# Designing a minibinder for a Clostridium DUF4280 protein

The target, a DUF4280 domain-containing protein from Clostridium: MSSDVSYVARGAKMQCSKGSNKELKINLPASHGAYAQGKALMVETDNVVEANITSFGLCEGEKCCPIILGKWTKCEYDTLINGVPALTTDSELICAKGGRITFVTDGQNE

The starting design, an 86-residue minibinder: GLYEVIIELEDKNGNVKTFDQLMLASSPERALEKIAMALRKEDANLRITVIDKKTGLVYEFIRERGSSTYVPSALSSDKNYVLTVN

In silico complex, binder last:
């Protein structure tokens, strides 16, 4: 993993390119058992609406409810947590409404 | 509970898109409500399938293009819940 990229921990702030809330914290109800800086690490399948990802506020004037296309991409595929790739600050998720979901922080340093 | 939500969208030209996601909701009706609000402006025929991952029960709803009403299909485990969004 490059020096410009870090693992994403629970509480990392996300934004959606079409959403009004640019600081949505990714949630993890139950840790996968791997940690960085004492914070639980996130994985490729942490894409569950209302569990990991709630709402980016408003999208085109309507309350955001993401319609998620697939799994996170641009993960660290060589770092597996229970067989699932770890999320990085480069990781992306796409909403069918046209929004690109990306990380603003890694959650490791607040 | 955990639900799988399958969204089949057919636009006015007959082009079909399918989305498949996991969603946490208090009920299949609540899951439908959230998806219905997200898709309320879509000019398309919609089939929304909500699958309870614990029980395997399937709740299927149809909204015709131009309608604001989601009606359970013959395949739905519950045929009484009707949702109108507009």
């Amino acid at each position: 993993m490059s020096s410009d990229v870090s693992y994403v921990a629970r509480g990392a702030k996300m934004q959606c390119s079409k959403g009004s809330n640019k600081e949505l914290k990714i949630n993890l109800p139950a840790s996968h058992g791997a940690y960085a800086q004492g914070k639980a690490l996130m994985v490729e399948t942490d894409n569950v609406v209302e569990a990991n990802i709630t709402s980016f506020g408003l999208c085109e004037g309507e309350k955001c409810c993401p319609i998620i296309l697939g799994k996170w991409t641009k993960c660290e595929y060589d770092t597996l947590i229970n067989g699932v790739p770890a999320l990085t600050t480069d990781s992306e998720l796409i909403c069918a409404k046209g929004g690109r979901i990306t990380f603003v922080t890694d959650g490791q340093n607040e | 509970g955990l639900y799988e939500v399958i969204i089949e969208l057919e636009d006015k030209n007959g082009n079909v898109k399918t989305f498949d996601q996991l969603m946490l909701a208090s009920s299949p009706e609540r899951a439908l409500e959230k998806i219905a609000m997200a898709l309320r402006k879509e000019d398309a025929n919609l089939r929304i399938t909500v699958i309870d991952k614990k029980t395997g029960l399937v709740y299927e709803f149809i909204r015709e293009r131009g309608s604001s009403t989601y009606v359970p299909s013959a395949l739905s485990s519950d045929k009484n819940y009707v949702l109108t969004v507009n």

The site lies in the target's loops: V48 to A51, E62 to L69, and A96 and K97. The binder meets it mainly with its second strand, its first helix and the loop after that helix. All structures and binding outcomes here are predictions from a modeled interface, with nothing measured. Each mutant is made from, and compared with, the current lead, initially the starting design.

## The helix end and the neighboring strand

The binder's loop residue R40 forms a salt bridge with target E62. Is the R40→H mutant predicted to bind worse than the current lead?

No, they are comparable, and the lead stays. H40 packs against E62 without the salt bridge, which suggests that this charge pair is dispensable here.

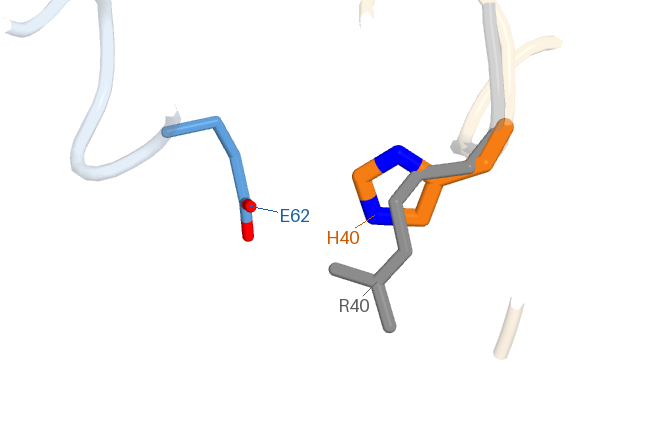
R40→H beside target E62, with the old side chain gray, the new one orange and the target's residues blue. Each close-up shows one of several predicted models, with close polar atoms joined by dashes; only those that persist from model to model count as bonds in the text.

F19, on the binder's second strand, packs against target I67, L69 and A96. How does F19→L alter the predicted interaction?

It leaves it about the same, so F19 remains. The smaller leucine reaches only L69, while binder A38 picks up contact with target C65. That gain may offset the lost packing.

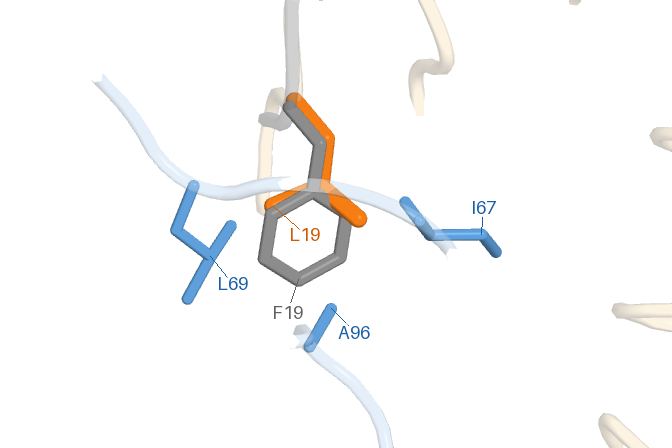
F19→L with target I67, L69 and A96.

The binder's helix residue A38 rests on target I67 and hydrogen-bonds through its backbone to target K97. Does A38→S hold the target more firmly in the model?

Yes, more firmly, and this mutant becomes the current lead. Serine keeps both contacts and adds a hydrogen bond to the backbone of target C65, which binder K34 now also touches. A hydroxyl probably suits this spot because it reaches a polar backbone group while adding little bulk.

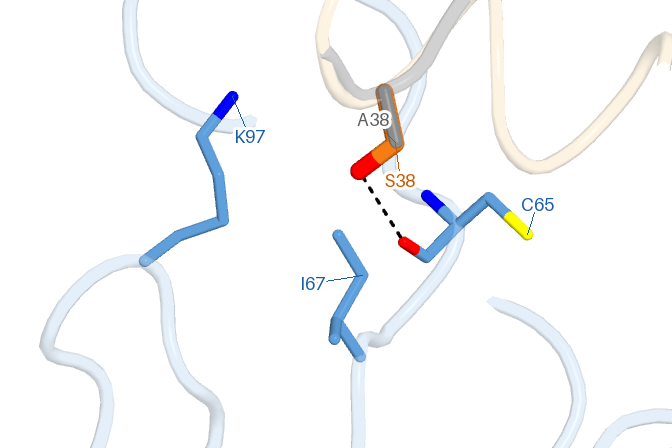
A38→S with target C65, I67 and K97.

At the end of the binder's helix, L39 packs on target I67, and R40 pairs with target E62. Is L39→N/R40→Q expected to bind worse than the lead?

Yes, far worse, and it is dropped. The model cannot place the binder with confidence. Putting a polar amide against hydrophobic I67 is a plausible cause, but the simultaneous loss of arginine cannot be separated from it.

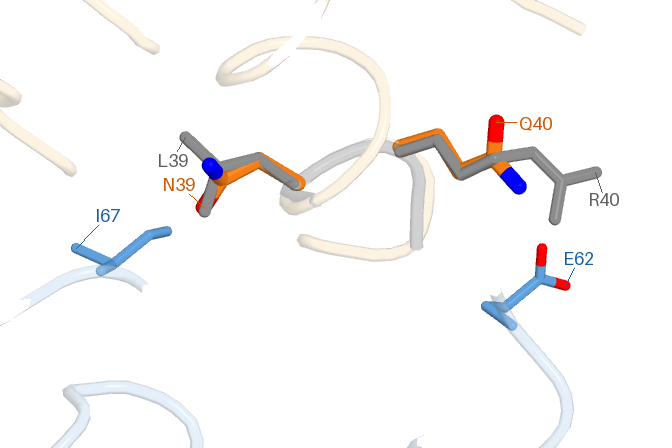
L39→N/R40→Q laid onto the earlier design's pose, with target E62 and I67.

## The strand and the helix face

The binder's strand residue Q21 hydrogen-bonds to the backbone of target I68. What does Q21→K do to the computed interaction?

It diminishes it sharply, leaving no reliable binding arrangement, so Q21 stays. Glutamine's neutral amide can both donate and accept hydrogen bonds. Lysine can only donate, and it brings a charge that is probably hard to accommodate against this largely hydrophobic loop.

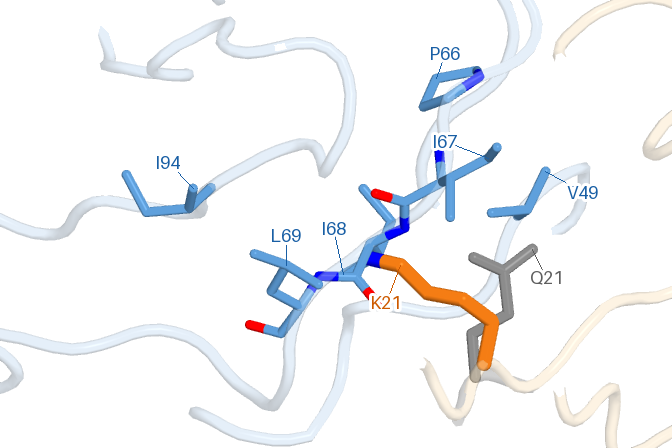
Q21→K laid onto the earlier design's pose, with target V49, P66, I67, I68, L69 and I94.

K34, on the binder's helix, packs against target E50 and C65 and forms a salt bridge with E50. Is the target predicted to be held more firmly after K34→L?

Yes, much more firmly, and the lead now carries L34. Leucine gives up the salt bridge but still packs on both residues. Elsewhere in the binder, Q21 gains a hydrogen bond to the backbone of target P66, S38 shifts its packing from target I67 to C65, and R40 packs on target E62. Lysine's nonpolar stem may have been its useful part, and leucine offers similar surface with no charge to strip of water.

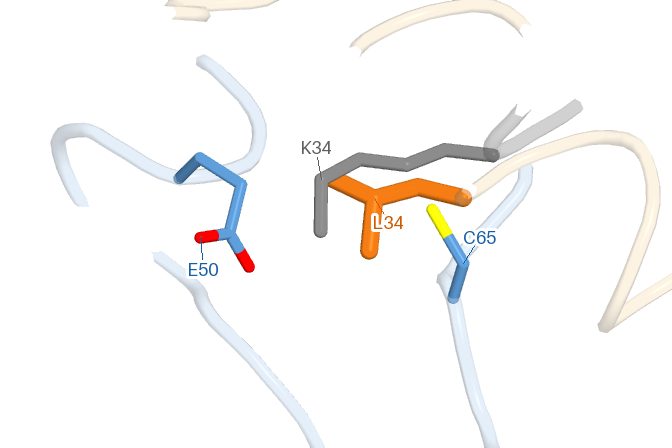
K34→L with target E50 and C65.

Binder F19 covers target I67, L69 and A96, L39 touches target I67, and L57, on the fourth strand, has no steady contact with the target. Is F19→Y/L39→I/L57→D a worse binder in the model?

No, it is better, and all three replacements carry forward. Y19 keeps the same partners, I39 only grazes target I67 and K97, and D57 stays off the interface. Binder S38 trades its hydrogen bond to the C65 backbone for one to K97, while target E62 loses its salt bridge with R40 and its packing with binder K41. These mixed changes do not explain the gain, and no one replacement can be credited.

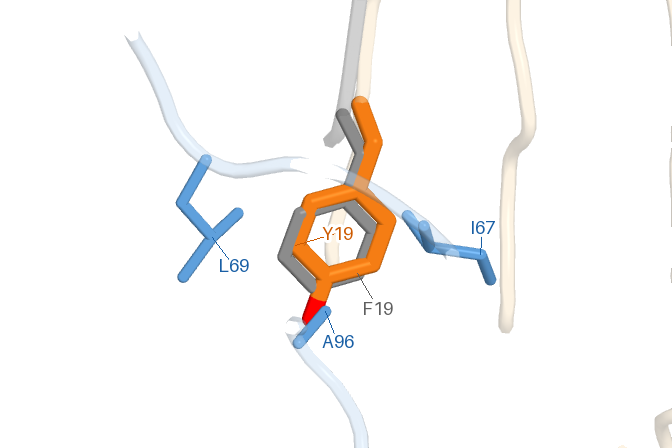
F19→Y with target I67, L69 and A96.

Binder S38 now packs on target C65 and hydrogen-bonds to target K97 through both backbone and side chain. How does S38→N change the modeled interaction?

It weakens it greatly, and serine is retained. No convincing complex emerges. Since alanine and serine both fit, asparagine is probably too large for this close approach to the target.

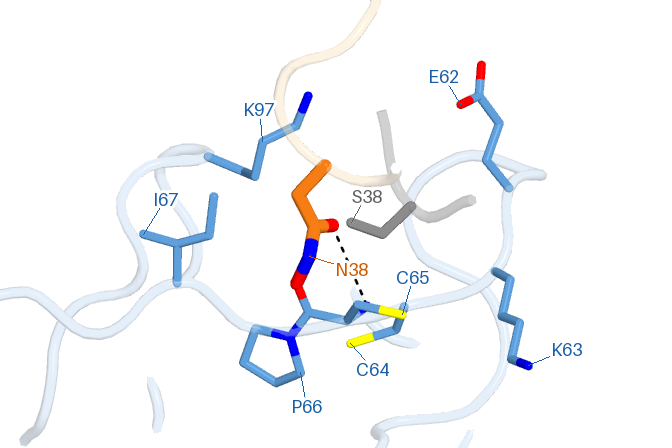
S38→N with target E62, K63, C64, C65, P66, I67 and K97.

## The strand pairing and its surroundings

Binder Q21 hydrogen-bonds to the backbone of target P66 and I68. L22 and L24 pair backbone to backbone with target V49, L22 also packing on V48 and L24 on E50 and A51. Should Q21→L/L22→F/L24→R be expected to grip more firmly?

No, far less firmly, and the lead is unchanged. The binder has no dependable placement. This mutant removes an amide, adds a bulky ring and introduces a charge along one short strand, and any of these could be responsible.

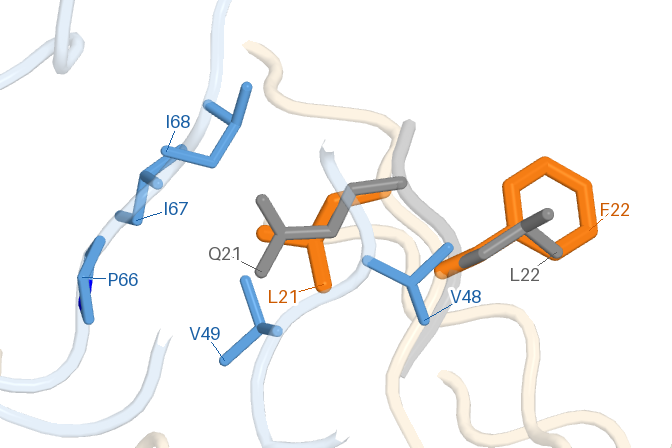
Q21→L/L22→F from this mutant, laid onto the earlier design's pose, with target V48, V49, P66, I67 and I68.

Binder L24 pairs with target V49 and packs on E50 and A51, helix residue I35 touches target C65, and R40 lies against target E62. Is L24→K/I35→E/R40→Q predicted to bind worse?

Yes, far worse, and it is set aside. The model settles on no trustworthy arrangement. Two hydrophobic packing residues become charged, which could disturb the interface or the binder's own fold, though the three effects cannot be told apart.

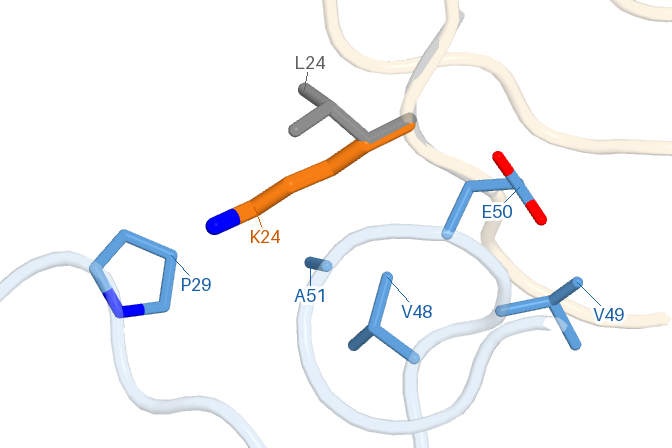
L24→K from this mutant, laid onto the earlier design's pose, with target P29, V48, V49, E50 and A51.

Neither E29, on the binder's helix, nor V50, on its third strand, steadily touches the target. What effect does E29→Q/V50→F have on the predicted interaction?

It enhances it, and both replacements join the current lead. Neither new residue makes steady contact either. Binder R40 regains its salt bridge with target E62, binder R30 no longer sits near the like-charged target K63, and Q21 loses its bond to the P66 backbone. The benefit seems indirect, perhaps a small adjustment of the helix, and cannot be assigned to either replacement.

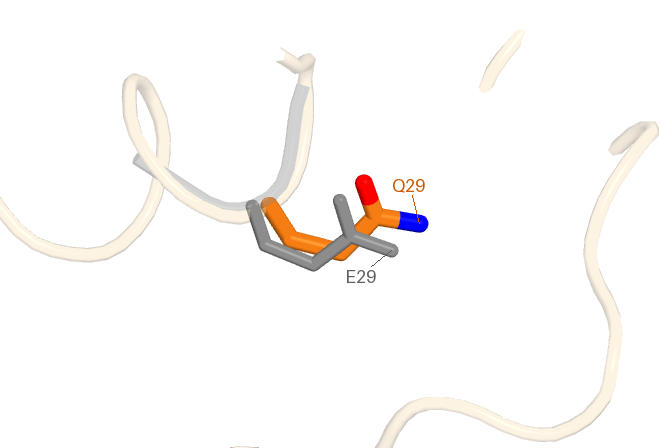
E29→Q, with no target residue close enough to be drawn.

Binder L24 still pairs with target V49 and packs on E50 and A51, while I39 just brushes target I67. Does the modeled complex hold together more firmly with L24→P/I39→E?

No, much less firmly, so neither is kept. The binder's position becomes uncertain. Proline lacks the backbone NH used in strand pairing, and glutamate puts a charge beside hydrophobic I67. Either or both could account for the loss.

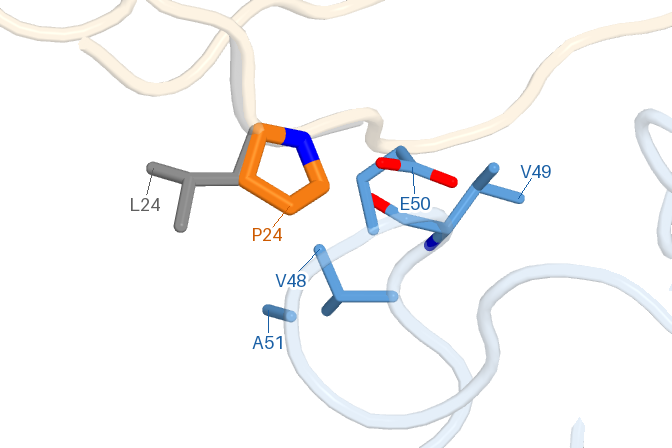
L24→P from this mutant, laid onto the earlier design's pose, with target V48, V49, E50 and A51.

## Side chains around target I67 and V48

Binder I39 makes only slight contact with target I67. Is the single replacement I39→A computed to bind worse than the lead?

Yes, far worse, and isoleucine stays. A39 merely grazes target K97. Binder Q21 now packs on I67, S38 regains its bond to the C65 backbone and K41 touches target E62, so the contacts alone do not explain so large a drop. A bulky hydrophobic residue here may support the helix against the rest of the binder, which would fit the tolerance of both leucine and isoleucine.

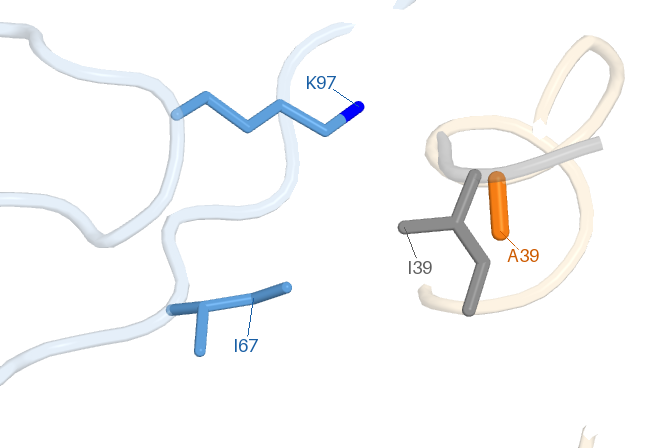
I39→A with target I67 and K97.

Binder L22 packs on target V48 and shares a backbone hydrogen bond with V49. How does L22→M affect the expected interaction?

It leaves it essentially unaltered, and the lead keeps leucine. Methionine preserves both contacts. The backbone bond needs no particular side-chain group, and a flexible hydrophobic residue of similar size apparently covers V48 just as well.

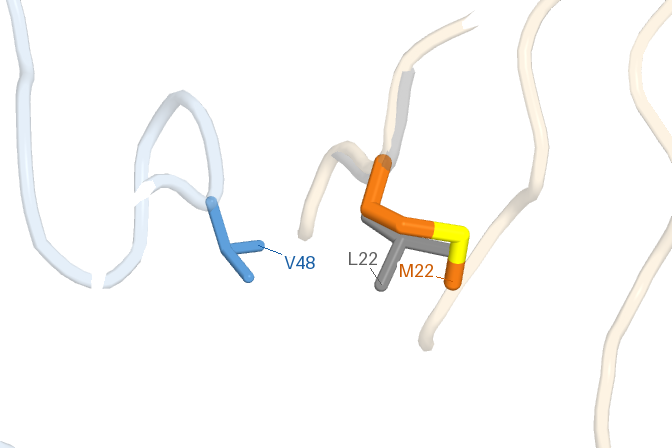
L22→M with target V48.

Binder Q21 retains its hydrogen bond to the backbone of target I68. Does Q21→R give a firmer predicted hold?

No, a far weaker one, and it is not adopted. The binder sits differently, with R21 packing on target L69 and A96 and bonding to the A96 backbone. Together with the lysine mutant, this suggests that a long, positive side chain cannot fill glutamine's role beside I68.

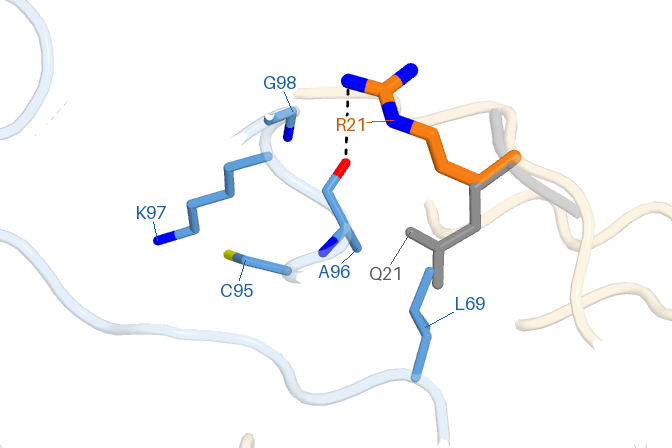
Q21→R with the old binder laid onto the new pose, showing target L69, C95, A96, K97 and G98.

Binder Y19 lies across target I67, L69 and A96. Is Y19→L predicted to bind worse than the current lead?

Yes, far worse, so tyrosine remains. The model finds no credible complex, although leucine was tolerated here in the starting design. The ring's broad coverage may matter more after the intervening replacements, perhaps because positions 38 and 39 now offer I67 less packing.

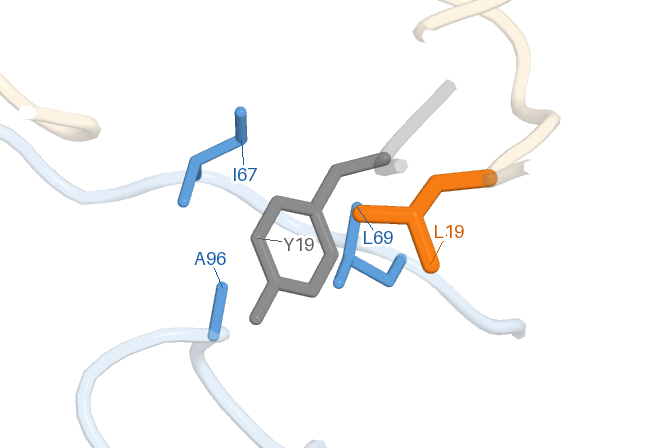
Y19→L with target I67, L69 and A96.

## What this target wants from a binder

The best design carries F19→Y/E29→Q/K34→L/A38→S/L39→I/V50→F/L57→D and is predicted to bind far better than the start, with a confidently modeled interface.

Its sequence: GLYEVIIELEDKNGNVKTYDQLMLASSPQRALELIAMSIRKEDANLRITFIDKKTGDVYEFIRERGSSTYVPSALSSDKNYVLTVN

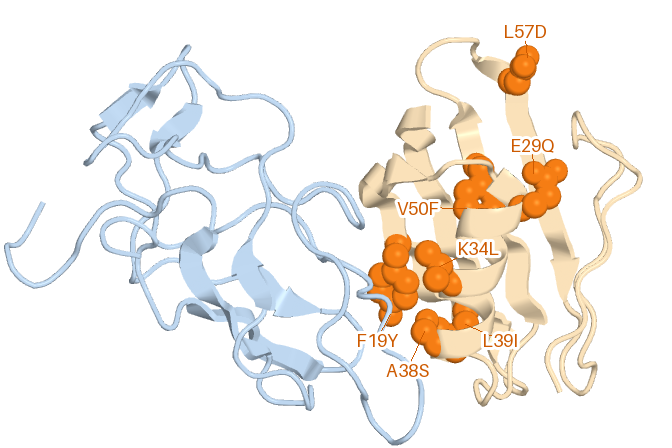
The whole final complex, with the target pale blue, the binder pale orange and the side chains that differ from the start as orange spheres.

The predictions favor a binder strand that pairs with the backbone of target V49 through positions 22 and 24, with hydrophobic side chains from 22 to 24 covering target V48 to A51. Leucine and methionine serve equally at 22. They also favor neutral glutamine at 21, bonded to the target's I68 backbone, and an aromatic ring at 19 over target I67, L69 and A96, with binder I7 helping to cover I67.

On the binder's helix, the preferences are leucine over lysine at 34, against target E50 and C65, a small serine at 38, beside target C65 and K97, and a bulky hydrophobic residue at 39. Binder R40 and K41 form salt bridges with target E62 in the best design, but the one from R40 proved replaceable in the starting model.

The predictions argue against lysine or arginine at 21, asparagine at 38, alanine at 39 and, in the final setting, leucine at 19. Charge or proline at 24, charge at 35 and polar residues at 39 also look risky, though they were tried only alongside other replacements.